# Nanobody design against an archaeal TFIIB cyclin-like domain protein

The target was an archaeal transcription factor TFIIB cyclin-like domain-containing protein.

Target sequence: MTKEVEIKELKRTIRLVARTLGAHHITGPEEYFEKFHSDLGLPPVVLGNVRGIWDLVKDDLSWQGKKPSGIAGVLLYKSSQDSSSPRTQSDVCKVAGISEVTLRGLLKILNRMLETSSGQ

Starting nanobody, numbered sequentially along the chain: QVQLVESGGGLVQSGDSLRLSCTASGRTFIINSGGWYRQAPGKRRELVADITYKGDPNYADSVKGRFTISRDNTKDTVYLQMNSLKPEDTAVYYCNAFMLRSAKWYWGKGTQVTVSS

In silico complex, binder last:
Amino acid sequence: MTKEVEIKELKRTIRLVARTLGAHHITGPEEYFEKFHSDLGLPPVVLGNVRGIWDLVKDDLSWQGKKPSGIAGVLLYKSSQDSSSPRTQSDVCKVAGISEVTLRGLLKILNRMLETSSGQ
Amino acid sequence: QVQLVESGGGLVQSGDSLRLSCTASGRTFIINSGGWYRQAPGKRRELVADITYKGDPNYADSVKGRFTISRDNTKDTVYLQMNSLKPEDTAVYYCNAFMLRSAKWYWGKGTQVTVSS
């Protein structure tokens, strides 16, 4: 097992243990989903898609240190693309309170995670 | 490559029923959510119905009580049961669906529904 794989498994275990013990109450991106969805005026189905993507990717350690509001923003942005009501990066950045550079960085992280999940 | 294929459209009379199907083809995909839109000549595409990943439907006011959306994930298919059809329902009907594997929306090419009086 490579050192990178061992570190990834360790980080996953630490997160699971912390959640199990209830040692940390951490505001997650899901606390922003409904507000940002409403502020963007997106269809109800987009909210469900955001929750579905989050369930696939929420345990990845790459989210450590990222603002929960930014993560919610990128999930909403990704879920709206090619829909009946697509939103621009600028629209999402205004609602989520992040820069477009930050959004694009989060989008790279998200796309990498989705590629890995779909490959499993 | 994911493709959505609509079927079940056609010419019917006022008061008739039709059932539209929208099936994802290609590699195994899971439709997370789906919807039906329609576009009459000279008008904008409008939402008819959609269904969330939890199975919660939503309908346009003009079709409530007459149309029912449903999903069958074992067949990667979204259905629209259209009862008590009216001439005003005449349009090209498009499905769309969000696929979790790609985290993208896909659109079908549309199927014509024509309701004569």

All structures and binding outcomes here were in silico predictions, not measurements.

1. In the Ala103Gly variant, the binder's predicted hold on the target was about unchanged. Ala103, in CDR3, had rested against target Ile53, Lys78 and Leu114, which glycine only grazed. The methyl group apparently contributed little, and the starting design remained the current lead.

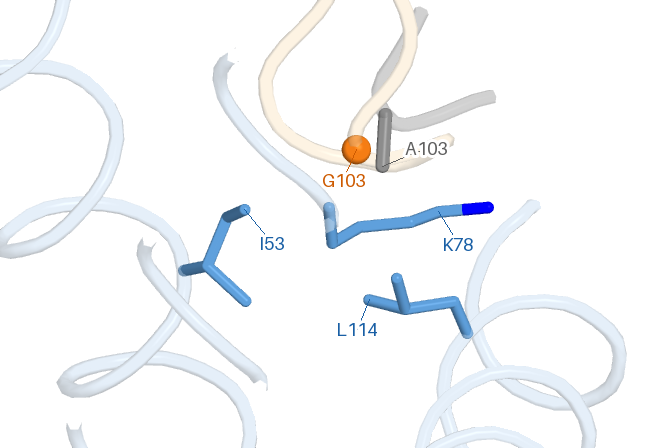
Ala103Gly, with the old side chain in gray, the new residue in orange and target Ile53, Lys78 and Leu114 in blue. Here and below, any dashes link polar atoms that lie close in one sampled model; the text follows the consensus of the predictions, so the two can differ.

2. Relative to the current lead, Phe98Thr made the predicted interaction much weaker. The CDR3 ring had lain against target Asn49, Ile53 and Ser79, and with threonine the binder could not be placed reliably. A small polar side chain probably could not cover this helical surface, and Phe98 stayed.

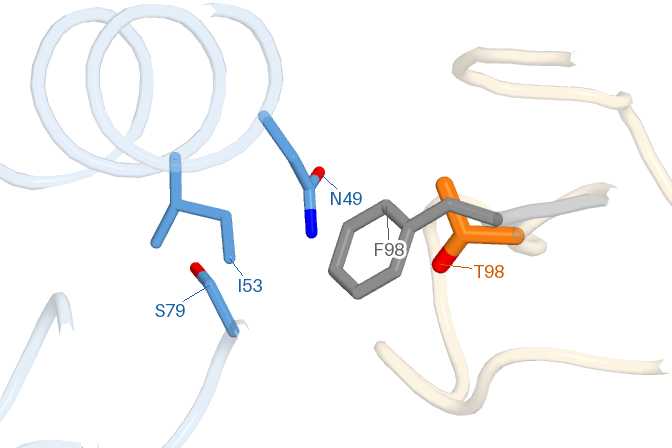
Phe98Thr beside target Asn49, Ile53 and Ser79.

3. The modelled interface after Ser102Trp was plausibly as stable as before. Neither residue at this CDR3 position kept a consistent contact with the target, so the large ring seemingly found nothing to bury itself against. The mutation was not kept.

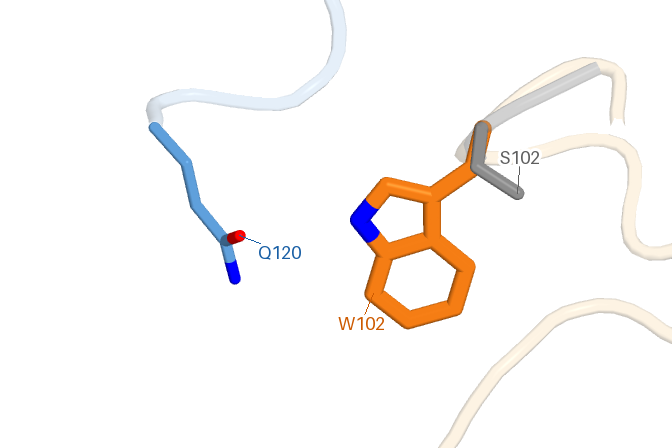
Ser102Trp with target Gln120.

4. Against the target, the Ala103Gln variant was predicted to perform far worse than the current lead. Alanine had fitted against target Ile53, Lys78 and Leu114, whereas glutamine gave no dependable binding pose. Since glycine was tolerated, the longer polar side chain probably lacked room. Alanine was retained.

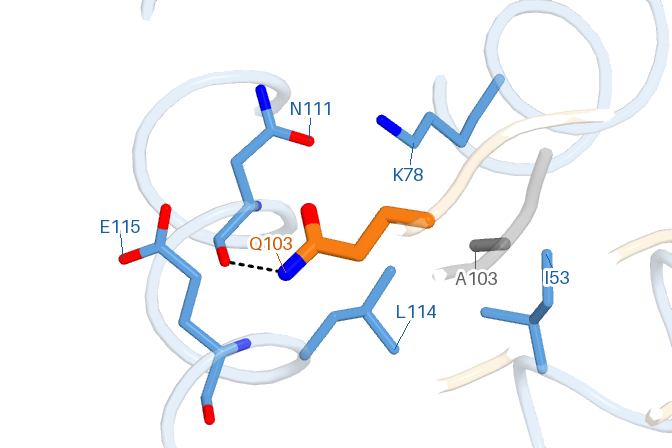
Ala103Gln among target Ile53, Lys78, Asn111, Leu114 and Glu115.

5. Engineered into the current lead, Leu100Lys loosened predicted binding. Leu100, in CDR3, had covered Gly52, Ile53 and Leu56 on a target helix, and with lysine the binder's placement became uncertain. Burying a charge on this nonpolar patch was probably costly, and the mutation was dropped.

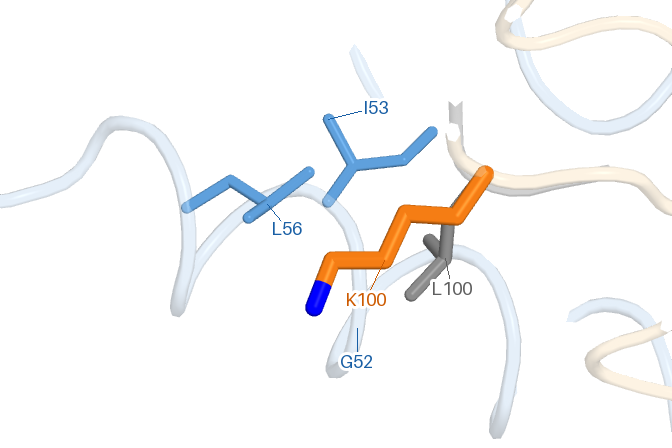
Leu100Lys laid onto the earlier design's pose, with target Gly52, Ile53 and Leu56.

6. With Asn32Phe, predicted binding moved sharply upward. Asn32, in CDR1, had hydrogen-bonded to target Asn49, while phenylalanine lay against both that residue and target Gly52. Glycine leaves a helix surface open, and covering it with a flat ring plausibly outweighed the lost hydrogen bond. This design became the current lead.

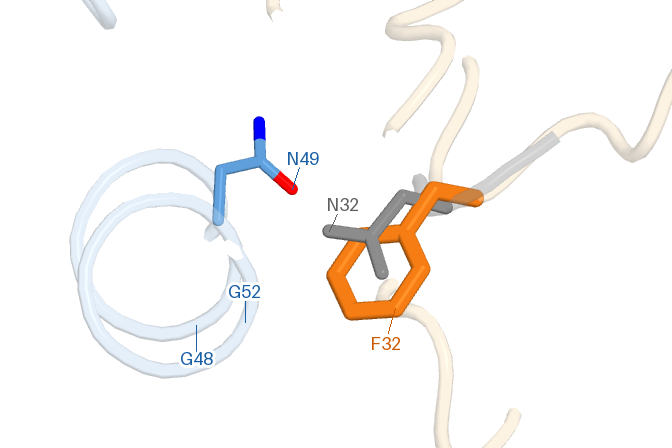
Asn32Phe beside target Gly48, Asn49 and Gly52.

7. In the Ser102Leu variant, the binder's computed hold on the target was stronger. Serine had brushed target Lys78 and Leu114 in the current lead, and leucine made only marginal contact with target Ser118. These faint contacts did not explain the gain. Leu102 was carried forward alongside Phe32.

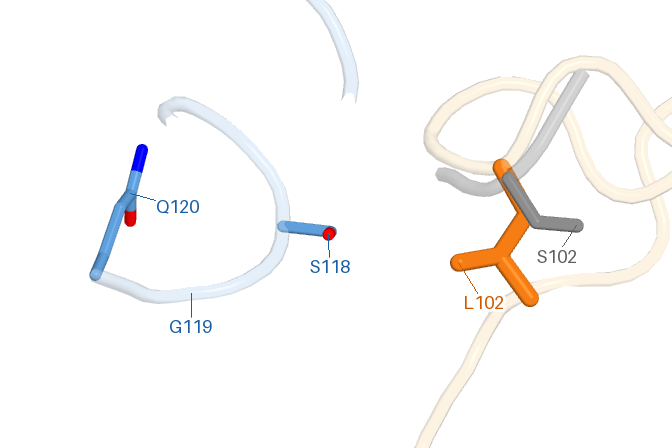
Ser102Leu with target Ser118, Gly119 and Gln120.

8. Relative to the current lead, the reversion Phe32Asn made the predicted interaction much weaker. The hydrogen bond to target Asn49 returned and binder Ser33 gained contact with target Val45, but the ring's packing against target Asn49 and Gly52 was gone. This supported the value of the ring, which stayed.

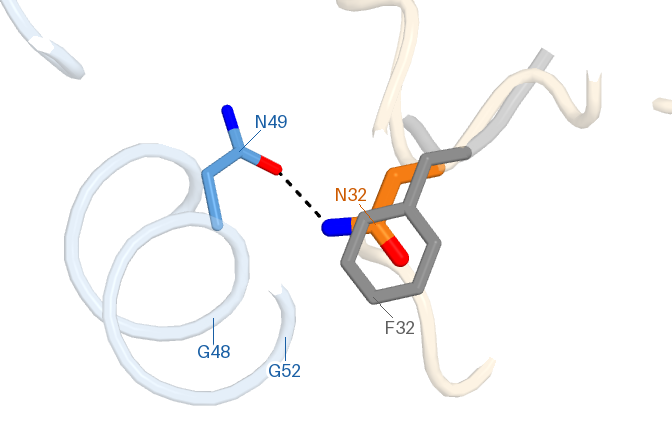
Phe32Asn beside target Gly48, Asn49 and Gly52.

9. The modelled interface after Phe98Arg was plausibly far less stable. Phenylalanine had sat against target Asn49 and Ile53, and arginine left no trustworthy pose. A flexible, charged side chain was probably a poor partner for the isoleucine despite its length. The current lead stood.

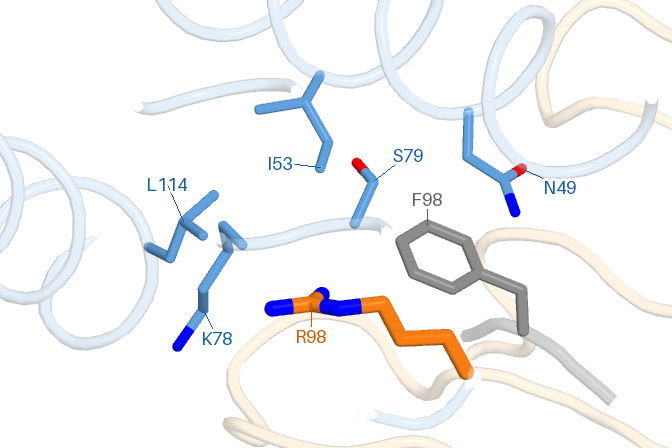
Phe98Arg among target Asn49, Ile53, Lys78, Ser79 and Leu114.

10. The Phe98Thr variant, now carrying Phe32 and Leu102, was predicted to perform far worse than the current lead. Without the ring against target Asn49 and Ile53, the binder again had no reliable placement. The gains elsewhere evidently could not replace Phe98, which was retained.

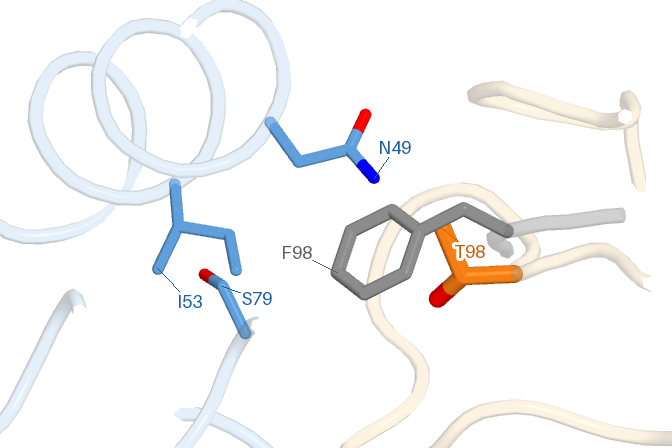
Phe98Thr with target Asn49, Ile53 and Ser79.

11. Engineered into the current lead, Arg27Gln roughly preserved predicted binding. Neither side chain at this CDR1 position engaged the target consistently, which probably explained why losing the charge mattered little. The mutation was not adopted.

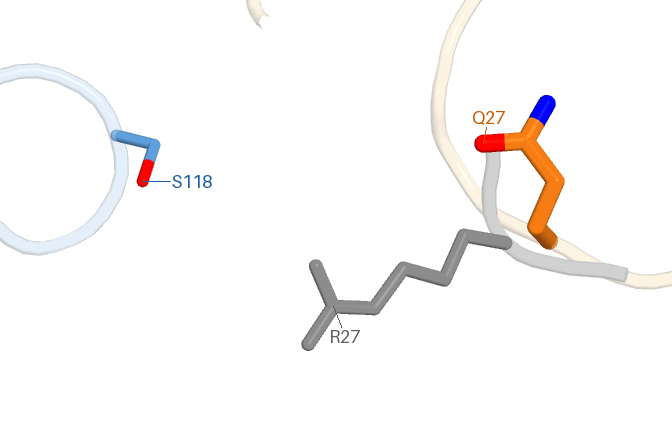
Arg27Gln with target Ser118.

12. With Ala103Trp, predicted binding moved sharply downward. Tryptophan still met target Ile53 and Leu114 but exchanged Lys78 for Leu56, and the binder shifted. Binder Tyr53 and Arg101 gained contacts with target Gly52 and Ser118, respectively. However, binder Leu100 came away from target Gly52 and Ile53, and binder Thr52 from target Val45. The bulky ring seemingly displaced more useful packing, so Ala103 stayed.

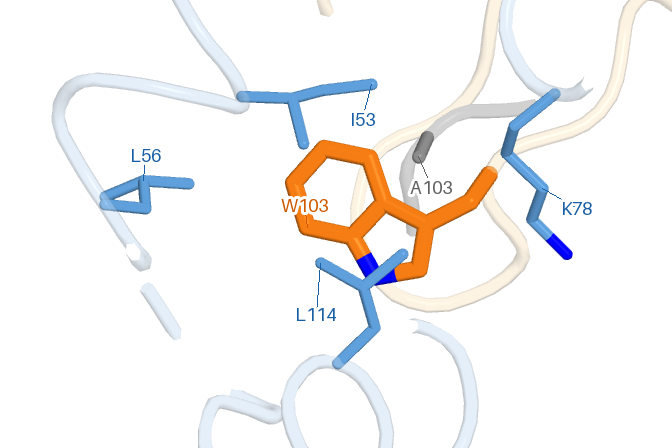
Ala103Trp among target Ile53, Leu56, Lys78 and Leu114.

13. In the Phe32Ser variant, the binder's predicted hold was much weaker. Like asparagine, serine hydrogen-bonded to target Asn49 without covering target Gly52, while binder Ser33 picked up target Val45. A polar contact again appeared a poor trade for the ring, and the mutation was discarded.

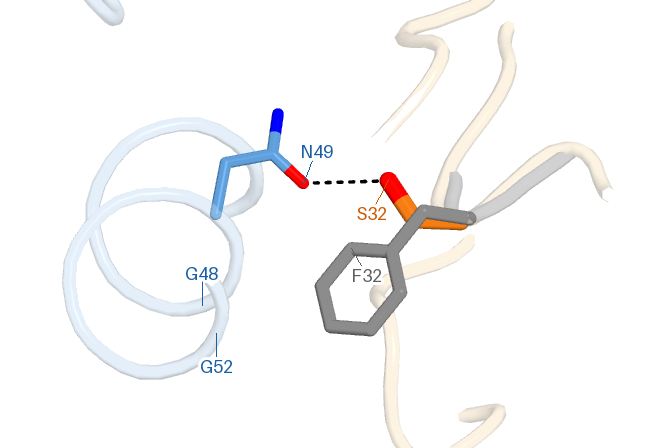
Phe32Ser beside target Gly48, Asn49 and Gly52.

14. Relative to the current lead, Phe32Ile made the computed interaction much weaker. Isoleucine kept contact with target Asn49 but missed target Gly52, and binder Ser33 again met target Val45. Hydrophobicity alone seemed insufficient without the ring's reach and flat face. Phe32 remained.

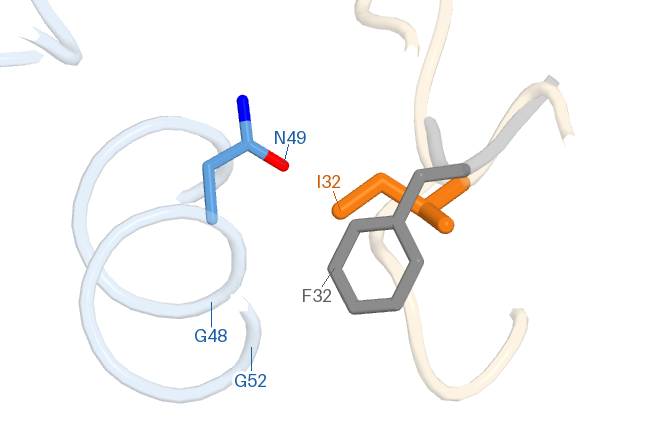
Phe32Ile beside target Gly48, Asn49 and Gly52.

15. The modelled interface after Thr52Asp was plausibly more stable. Both residues at this CDR2 position leaned on target Val45. Aspartate added a negative charge at similar size but showed no new hydrogen bond or salt bridge to the target, leaving the gain unexplained. Asp52 joined the current lead.

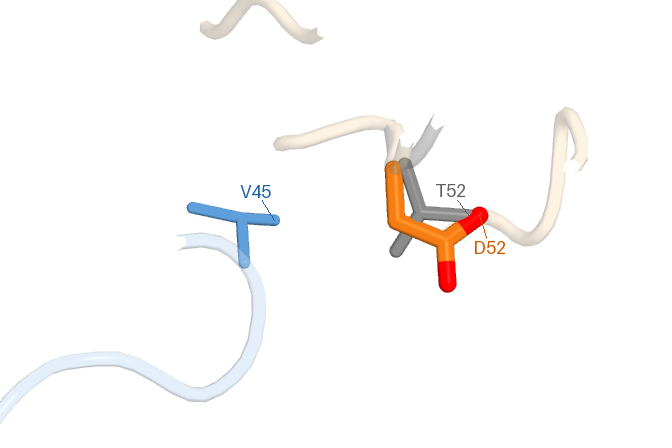
Thr52Asp with target Val45, the old binder laid onto the new pose.

16. Against the target, the Leu100Phe variant was predicted to perform worse than the current lead. Phenylalanine kept target Leu56 but left Gly52 and Ile53 for Glu9, Leu10 and Thr13. Binder Phe98 gained target Ser79, and binder Arg101 formed packing and a salt bridge with target Glu6. These additions apparently did not repay the loss of leucine's fit, so Leu100 stayed.

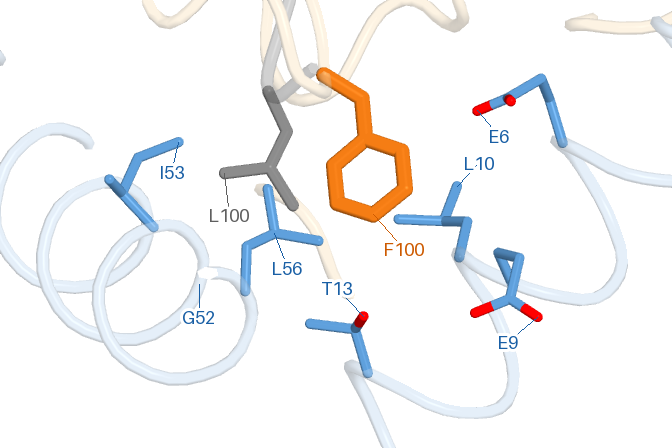
Leu100Phe among target Glu6, Glu9, Leu10, Thr13, Gly52, Ile53 and Leu56.

17. Engineered into the current lead, Thr28Ser left predicted binding about where it was. This CDR1 position had no lasting target contact before or after, so its methyl group was probably dispensable. The current lead was unchanged.

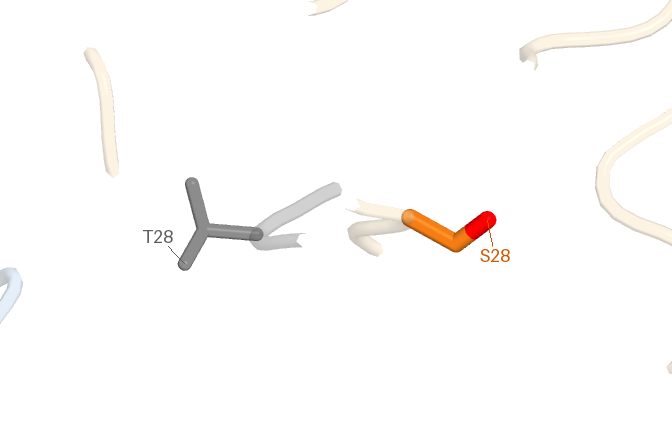
Thr28Ser, the old binder laid onto the new pose, with no target residue near enough to draw.

18. With Phe98Val, predicted binding fell steeply. The ring had spanned target Asn49 and Ile53, and valine yielded no convincing pose. Together with threonine and arginine, this suggested that the position needed both size and nonpolar character. Phe98 was kept.

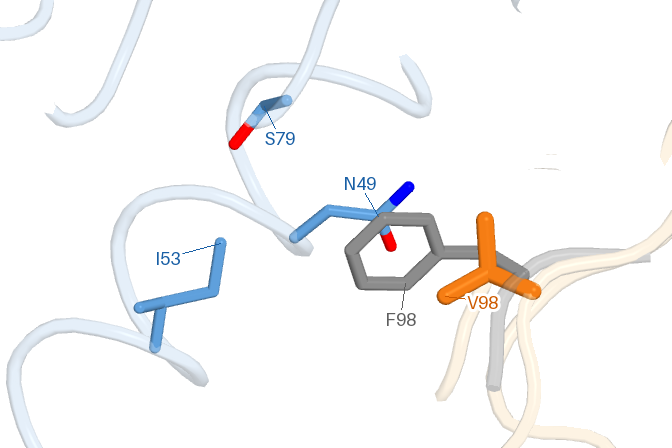
Phe98Val laid onto the earlier design's pose, with target Asn49, Ile53 and Ser79.

19. In the Asp52Phe variant, the binder's predicted hold was much weaker. Phenylalanine kept target Val45 and extended to target Gly48, while binder Tyr53 lost its own contact with that glycine. The neighbouring rings may have competed for one surface, and Asp52 was retained.

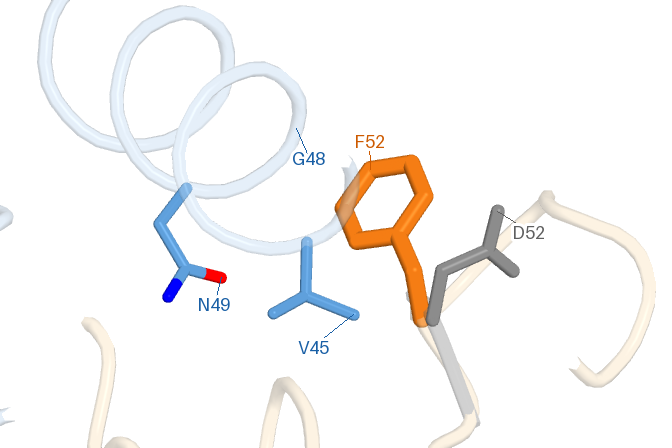
Asp52Phe beside target Val45, Gly48 and Asn49.

The best design overall was design 15, which combined Asn32Phe, Thr52Asp and Ser102Leu and was predicted to bind far better than the starting nanobody.

Final sequence: QVQLVESGGGLVQSGDSLRLSCTASGRTFIIFSGGWYRQAPGKRRELVADIDYKGDPNYADSVKGRFTISRDNTKDTVYLQMNSLKPEDTAVYYCNAFMLRLAKWYWGKGTQVTVSS

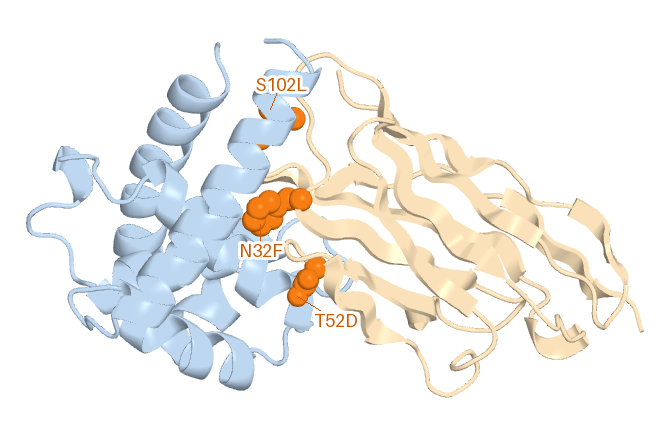
The final complex, with the target in pale blue, the binder in pale orange and the Asn32Phe, Thr52Asp and Ser102Leu side chains as orange spheres.

In this confidently modelled complex, binder Phe32 also reached target Leu10 and Thr13, while binder Ile30 and Tyr53 lay along the same N-terminal helical stretch. Binder Asp76 and Arg101 formed salt bridges with target Lys3 and Glu9, respectively. Binder Tyr37, Trp105 and Trp107 held the target loop from Asp82 to Ser84. Apart from position 32, these positions were never mutated, so their importance was untested.

The predictions favored a binder that covered the target helix around Asn49, Gly52, Ile53 and Leu56 with well-fitted nonpolar side chains: phenylalanine at binder positions 32 and 98, and leucine at 100. They also favored a small residue at 103, either alanine or glycine, and, for less clear reasons, aspartate at 52 and leucine at 102. The mutations tried at 27 and 28 made little difference. The predictions argued against smaller or nonaromatic residues at 32 and 98, lysine or phenylalanine at 100, and bulk at 52 or 103, where new contacts came at the expense of existing ones.